The target was the exodeoxyribonuclease 7 small subunit from a Chloroflexota bacterium.

Target sequence: MTEKTDSYEKKFELLEILVRKLEESSNIEESVKIFDEAIKLAKECHTLLQKSSLRIKQIEDDWNNIINNDE

Starting minibinder sequence: SVEEIKEEAEKIKEKAKKGGSPDAQLKVLLAKNILQLYEEIEALEAEEEDDEIEELIEKLKDAMERLIKLIESL

Computed backbone of the complex, before any changes:
Amino acid sequence: MTEKTDSYEKKFELLEILVRKLEESSNIEESVKIFDEAIKLAKECHTLLQKSSLRIKQIEDDWNNIINNDE
Amino acid sequence: SVEEIKEEAEKIKEKAKKGGSPDAQLKVLLAKNILQLYEEIEALEAEEEDDEIEELIEKLKDAMERLIKLIESL
Repeated sequence: MTEKTDSYEKKFELLEILVRKLEESSNIEESVKIFDEAIKLAKECHTLLQKSSLRIKQIEDDWNNIINNDE
Repeated sequence: SVEEIKEEAEKIKEKAKKGGSPDAQLKVLLAKNILQLYEEIEALEAEEEDDEIEELIEKLKDAMERLIKLIESL
């Protein structure tokens, strides 16, 4: 969990850097390349968040099953 | 917001109909990819109950909104 959170933070920082470069860029060819990279990073960020959400739901389901079985 | 993203994508799409240039087609492709991903992120947010992950989703959504608005600067 901690390692995936660190990986997400690095990828999101890179995404923010690319967005800022796009805000400053006046070169069309460079901007197209940066857009492509930014979209790829955003997809990776989404995938990492989705994996983290599933792992947390699995832990919560396991915990709820333990508690609810006593009833 | 999803509505802001959809409005921006439609503006890009309508401009492409007028021009039909290769640059306009590239902008439509970029906007389509951003919108599709944004909708997937919204679906994840709707199911998410963890406050920390939800905060990260909101930051990602903000970055995506900035990206689609920047397409008009190409």

All structures and outcomes were computed rather than measured, with each effect judged by comparing how predicted interfaces scored.

## Trial 1: L67D/I71Y

L67D/I71Y sharply decreased predicted affinity relative to the starting design, which remained the incumbent. In the binder's third helix, L67 had rested against target V19, F35 and A38, and I71 against target F35. The variant could not be placed with confidence, so its contacts were unknown. Burying a charged aspartate in this nonpolar patch was probably costly, although the bulkier tyrosine may also have contributed.

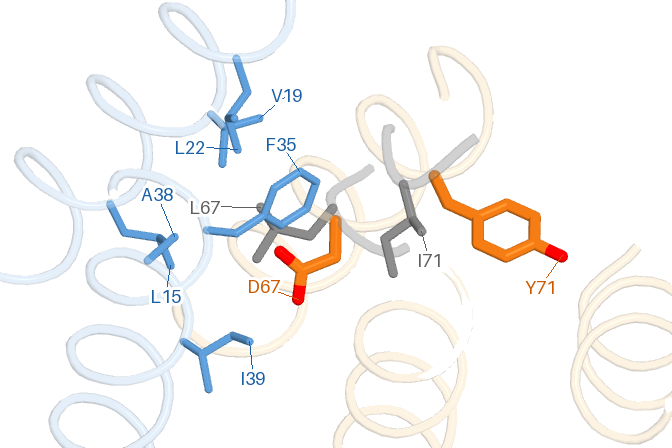
L67D/I71Y is overlaid on the earlier design's pose near target V19, F35 and A38, with old side chains gray, new ones orange and target residues blue. Dashes in these pictures mark polar contacts in a single prediction; the text goes by what most predictions agree on, which may be fewer bonds.

## Trial 2: I57V/I71V

I57V/I71V came out about level with the incumbent in the prediction and was not kept. Each replacement shortened a third-helix side chain by one carbon. Binder residue 57 still only grazed target L49, and residue 71 still lay against target F35, suggesting that a smaller nonpolar group could serve at both sites.

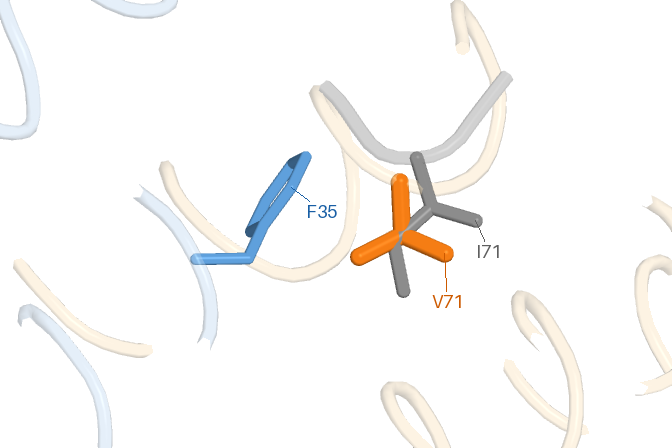
I71V is shown beside target F35.

## Trial 3: L30E/I57Q

The L30E/I57Q variant was expected to be a much weaker binder and was discarded. Binder L30, in the second helix, had contacted target F35, while I57 had brushed target L49. No reliable arrangement was obtained for the variant. Glutamate may have been poorly suited to a site near both the aromatic F35 and the acidic D36 of the target, but its effect could not be separated from that of I57Q.

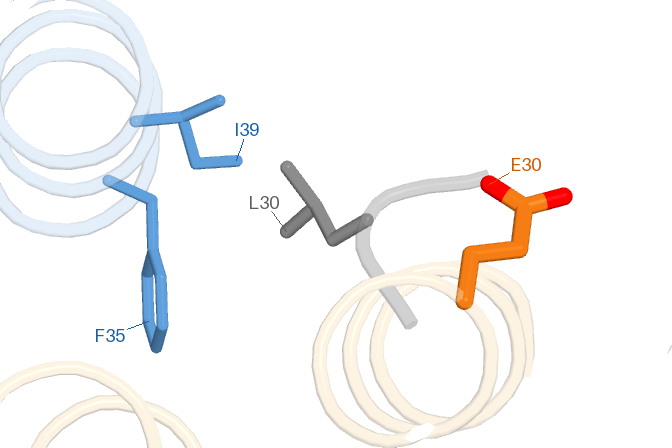
L30E is overlaid on the earlier design's pose beside target F35 and I39.

## Trial 4: L30Q/L56Q

With L30Q/L56Q, predicted affinity was essentially unchanged, and the incumbent stood. Binder Q30 retained the contact with target F35, reached I39 and formed a hydrogen bond to D36. In the third helix, binder Q56 stayed against target Y8 and L49 but lacked the earlier backbone hydrogen bond to Y8. Binder N33 also lost its contact with target I39, so gains and losses may have cancelled.

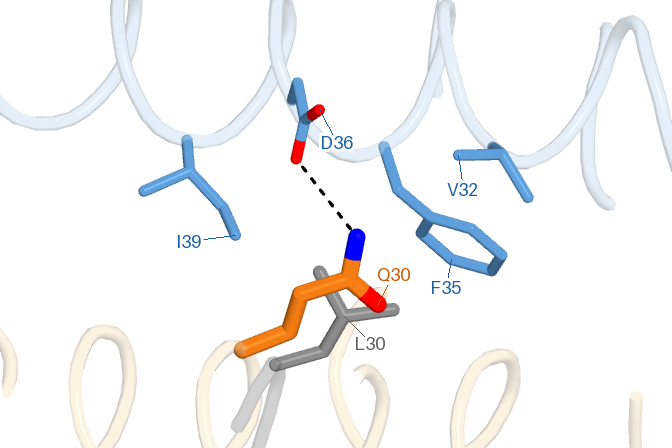
L30Q is shown with target V32, F35, D36 and I39.

## Trial 5: L60F/L67I

L60F/L67I was far inferior by the score and was dropped. Binder L60, midway along the third helix, had sat among target F12, A42, C45 and H46; phenylalanine gave up F12 and reached L49 instead. Isoleucine at binder position 67 kept target V19 and F35 but lost A38. Elsewhere, the second helix gained contacts and the third lost others. The altered shapes plausibly disturbed how the third helix was seated, although neither replacement was tested alone.

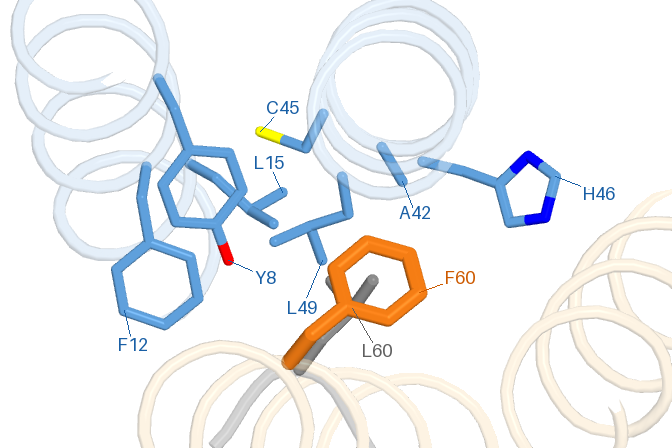
L60F is shown among target F12, A42, C45, H46 and L49.

## Trial 6: L30Q/L44F

L30Q/L44F increased predicted affinity, and the variant became the incumbent. Near the end of the second helix, binder L44 had contacted target L49 and Q50; the broader phenylalanine also covered H46 and S53. Binder Q30 exchanged leucine's contact with target F35 for one with I39, and formed hydrogen bonds to target D36 and the backbone of V32.

Because L30Q had brought no net gain alongside L56Q, the added coverage by the aromatic ring was a plausible source of the improvement. The comparison did not isolate it, however, and both replacements were carried forward.

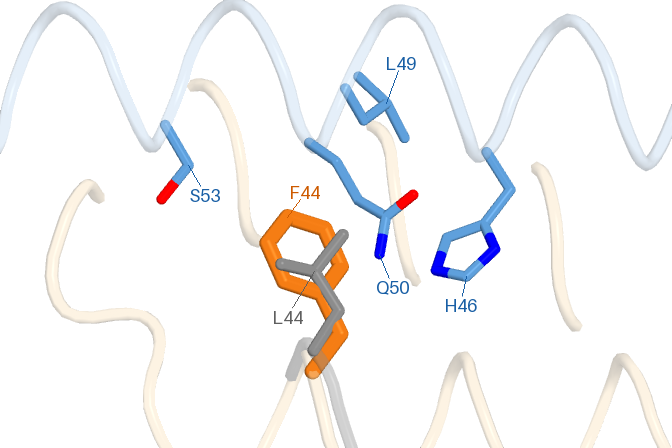
L44F is shown against target H46, L49, Q50 and S53.

## Trial 7: D50N/M64L

The prediction scarcely distinguished D50N/M64L from the new incumbent, and neither replacement was retained. Binder D50, in the loop between the second and third helices, had leaned on target I56, and M64, in the third helix, on target A42. Both new side chains made only glancing contact with those partners, suggesting that neither close contact was essential.

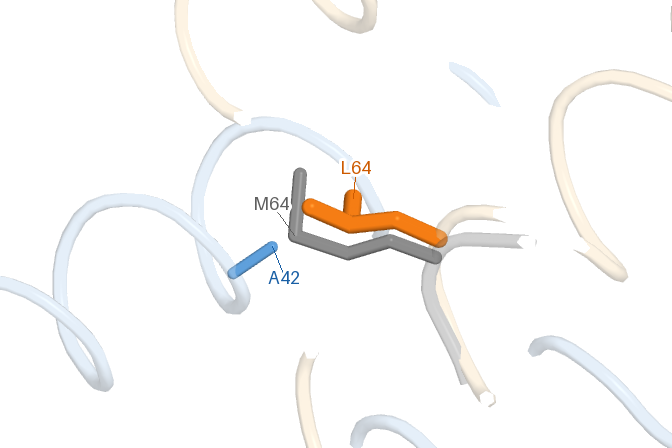
M64L is shown next to target A42.

## Trial 8: K59S/A63I

K59S/A63I came out behind in the prediction and was rejected. In the third helix, binder S59 still touched target F12, as lysine had. Binder A63 had contacted only target L15, whereas isoleucine also reached F12, E16 and V19. However, the salt bridge between binder R66 and target E16 disappeared. That loss, or removal of the long, positively charged lysine, may have outweighed the added contacts.

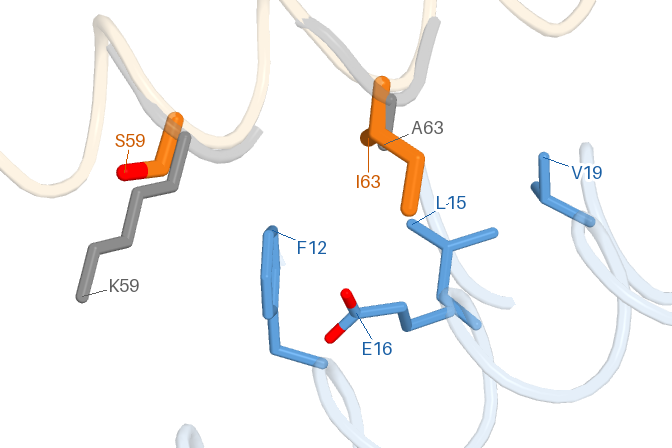
K59S/A63I is shown with target F12, L15, E16 and V19.

## Trial 9: N33Q/D50N

The N33Q/D50N variant was expected to be a stronger binder and became the incumbent, adding both replacements to L30Q/L44F. Binder residue 33, in the second helix, skimmed target I39 before and after, while N50 sat more loosely against target I56 than aspartate had. Binder Q30 gained a contact with target F35. The contacts of the replaced residues did not explain the improvement, which may have been indirect.

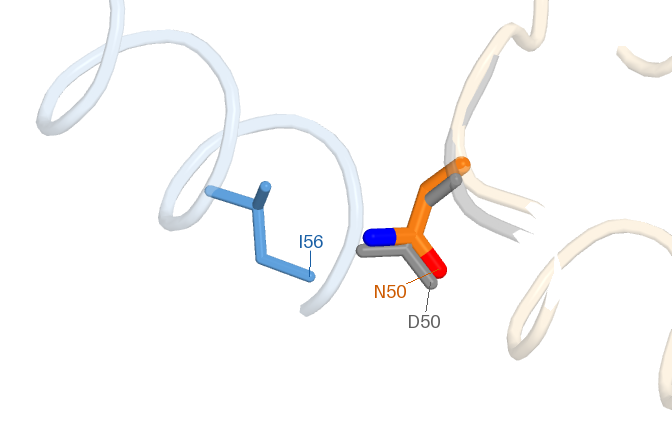
D50N is shown near target I56.

## Trial 10: Q33V/I57Q

Predicted affinity decreased steeply with Q33V/I57Q, leaving the incumbent in place. Two marginal contacts became closer, binder V33 with target I39 and binder Q57 with target L49, while binder M64 parted from target A42. I57Q had now appeared in two large losses, consistent with a penalty for placing a polar amide against leucine. On each occasion, though, a second replacement could have shared responsibility.

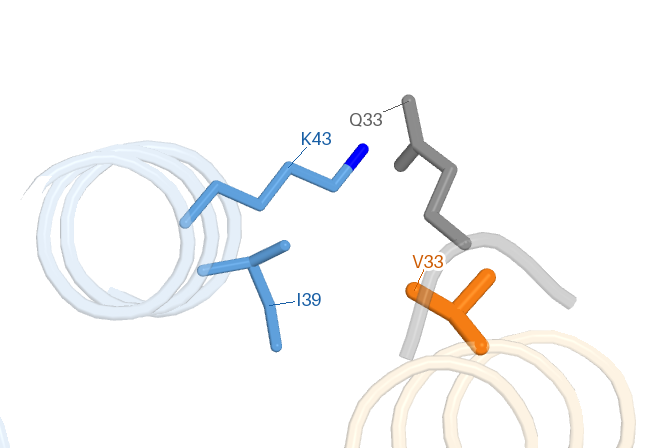
Q33V is shown with target I39 and K43.

## Trial 11: A63I/L70A

A63I/L70A was comparable to the incumbent by the score and was not adopted. Binder I63 again extended beyond target L15 to F12, E16 and V19. Farther along the third helix, A70 kept target L22 and E23 but no longer reached F35. Binder Q30 lost its hydrogen bonds, while binder I34 gained target F35 and binder L67 regained target V19, perhaps in compensation. Unlike in trial 8, the salt bridge from binder R66 to target E16 survived, so isoleucine at position 63 did not necessarily disrupt it.

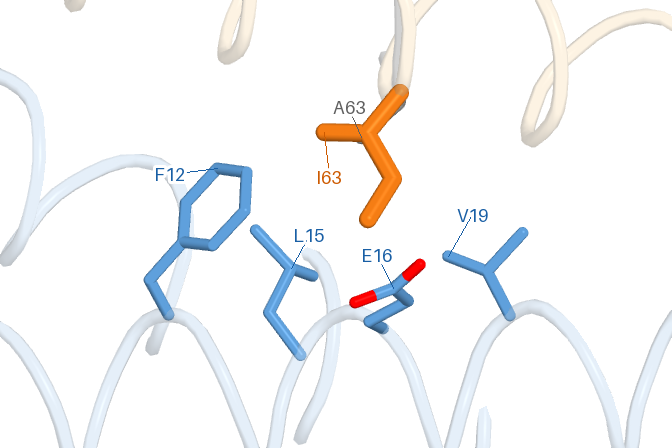
A63I is shown among target F12, L15, E16 and V19.

## Trial 12: D23R/E55A

D23R/E55A left predicted affinity about where it was, and the incumbent was retained. Early in the second helix, binder residue 23 switched from target V32 to I28 on becoming arginine. Binder residue 55, in the third helix, had no consistent target contact in either form. Neither site formed a salt bridge with the target, which may explain the indifference to charge.

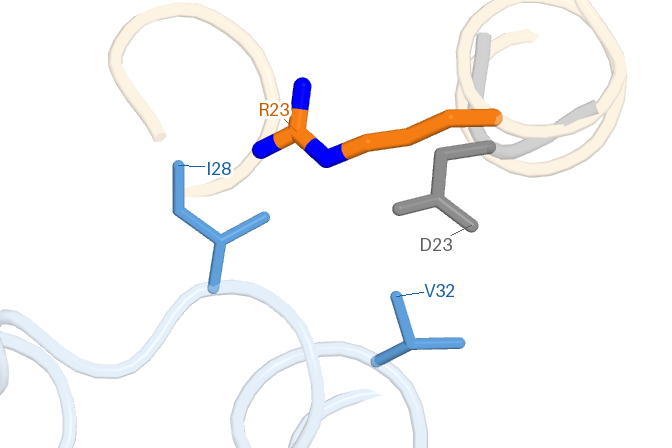
D23R is shown beside target I28 and V32.

## Trial 13: K17E/I71V

By the score, K17E/I71V was inferior, and it was set aside. Binder residue 17, in the first helix, made no persistent target contact before or after, and V71 preserved isoleucine's contact with target F35. Other contacts shifted in both directions and offered no clear explanation. Since I71V had been tolerated in trial 2, an indirect effect of the charge reversal was possible, although that earlier comparison involved a different incumbent.

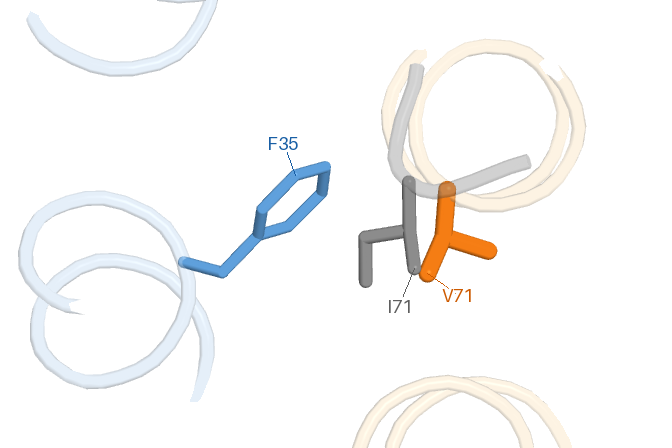
I71V is shown against target F35.

## Trial 14: K61L/L70A

No appreciable change in predicted affinity followed K61L/L70A, which was not kept. Binder residue 61, in the third helix, did not steadily engage the target as lysine or leucine. As in trial 11, binder A70 held target L22 and E23 but lost F35, and binder Q30 lost its hydrogen bonds. Binder Q33 and I34 both gained contact with target F35, possibly making up for the missing leucine.

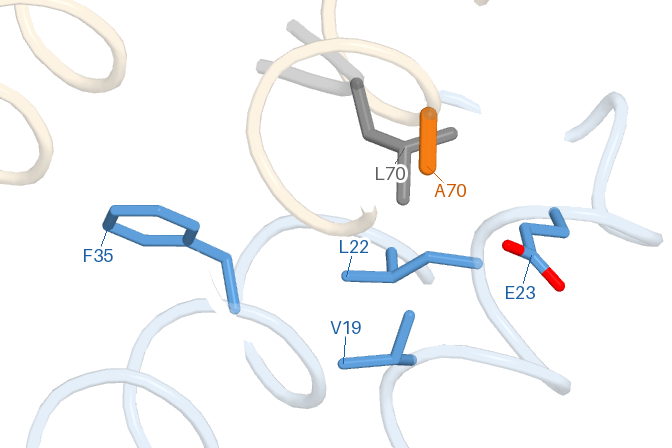
L70A is shown with target V19, L22, E23 and F35.

## Trial 15: D23R/L56Q

D23R/L56Q finished roughly even in the prediction, so the incumbent stayed. Binder R23 again contacted target I28 in place of V32, and Q56 maintained leucine's contacts with target Y8 and L49. Binder Q30 lost its hydrogen bond to the target backbone. Together with trial 4, this suggested that position 56 was exposed enough to accommodate a polar amide.

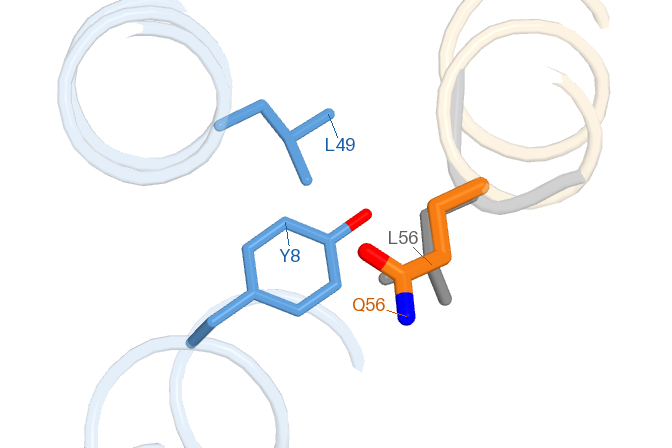
L56Q is shown with target Y8 and L49.

## Trial 16: I34M/I53F

I34M/I53F came out far behind in the prediction and was discarded. In the second helix, binder M34 contacted target I39, as isoleucine had. Near the start of the third helix, binder I53 had met target S52 and I56, and phenylalanine added L49 and S53. These contacts did not account for the loss. The ring may have crowded the site, or the flexible methionine may have given poorer support than isoleucine.

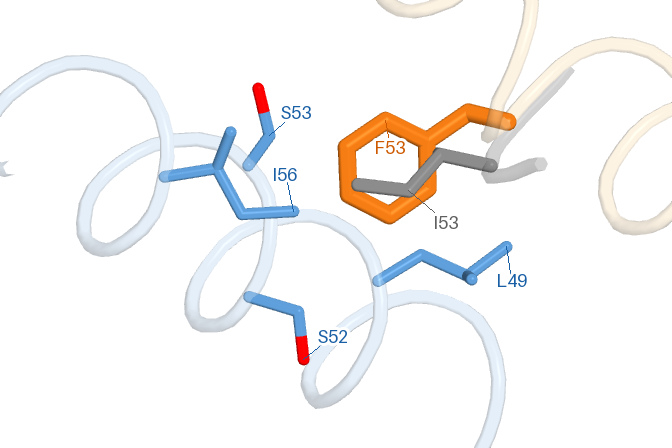
I53F is shown against target L49, S52, S53 and I56.

## Trial 17: Q33M/I71L

The Q33M/I71L variant was expected to bind about as well as the incumbent and did not displace it. Binder M33 made fuller contact with target I39 than glutamine had, and L71 took over isoleucine's contact with target F35. Meanwhile, binder Q30 lost target F35 and binder L74 lost target L22, which may have offset any benefit at position 33.

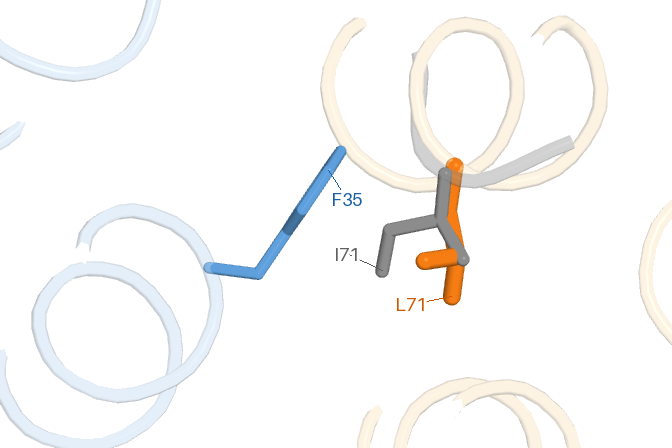
I71L is shown next to target F35.

## Trial 18: Q33W/I57L

Q33W/I57L decreased predicted affinity and was rejected. Binder W33 settled against target I39 and binder L57 against target L49, where the previous side chains had made only faint contact. However, binder Q30 lost target F35, and binder F44 lost target H46. The large indole or the differently branched leucine may have displaced these more useful neighbouring contacts.

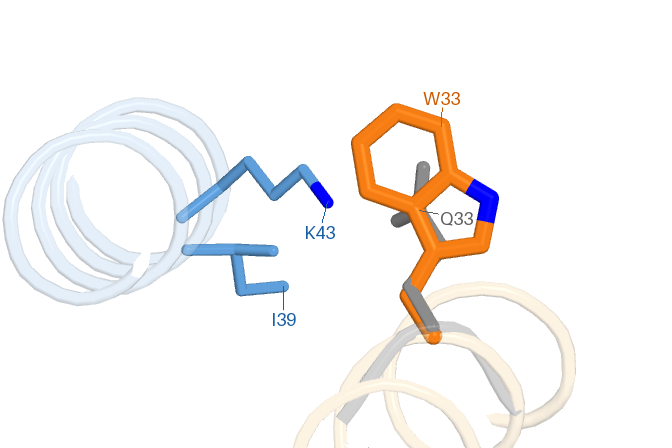
Q33W is shown beside target I39 and K43.

## Final design

The best design overall was the incumbent from trial 9, carrying L30Q/N33Q/L44F/D50N. It was expected to be a stronger binder than the starting design, and its interface was predicted with confidence.

Final sequence: SVEEIKEEAEKIKEKAKKGGSPDAQLKVLQAKQILQLYEEIEAFEAEEENDEIEELIEKLKDAMERLIKLIESL

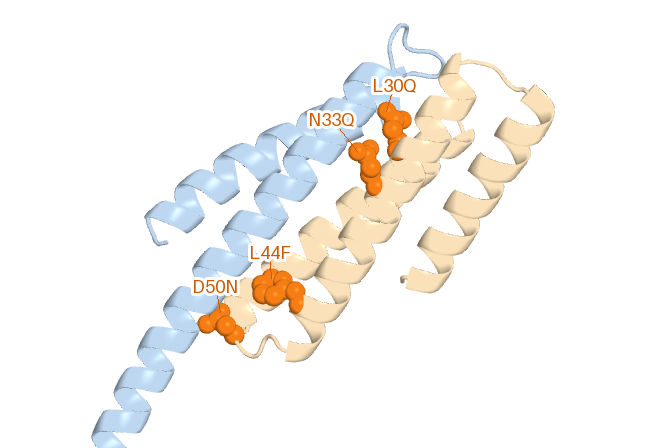
The whole final complex is shown with the target pale blue, the binder pale orange and the side chains that differ from the start as orange spheres.

## What the target wants from a binder

The predictions favored an aliphatic core on the binder's second and third helices. Binder L60 sat among target F12, A42, C45 and H46, while binder L67, L70, I71 and L74 gathered around target F35. Binder I34, L37 and I41 followed the target helix from I39 to H46, and binder I53 met target S52 and I56. Around this core, the preferred design had an aromatic ring at position 44, a neutral glutamine at 30 hydrogen-bonded to target D36 and the V32 backbone, and amides at 33 and 50. Binder R66, which was never varied, formed salt bridges with target E16 and E23.

Because replacements came in pairs, preferences at single positions remained inferences. Binder positions 23, 56 and 70 appeared tolerant, and position 71 kept its contact as valine or leucine. The predictions most strongly disfavored variants with an acidic residue at 30 or 67, glutamine at 57, or phenylalanine at 53 or 60. Added contact alone was a poor guide to predicted affinity: the favored variants left the third helix's nonpolar core intact and changed residues along its margins.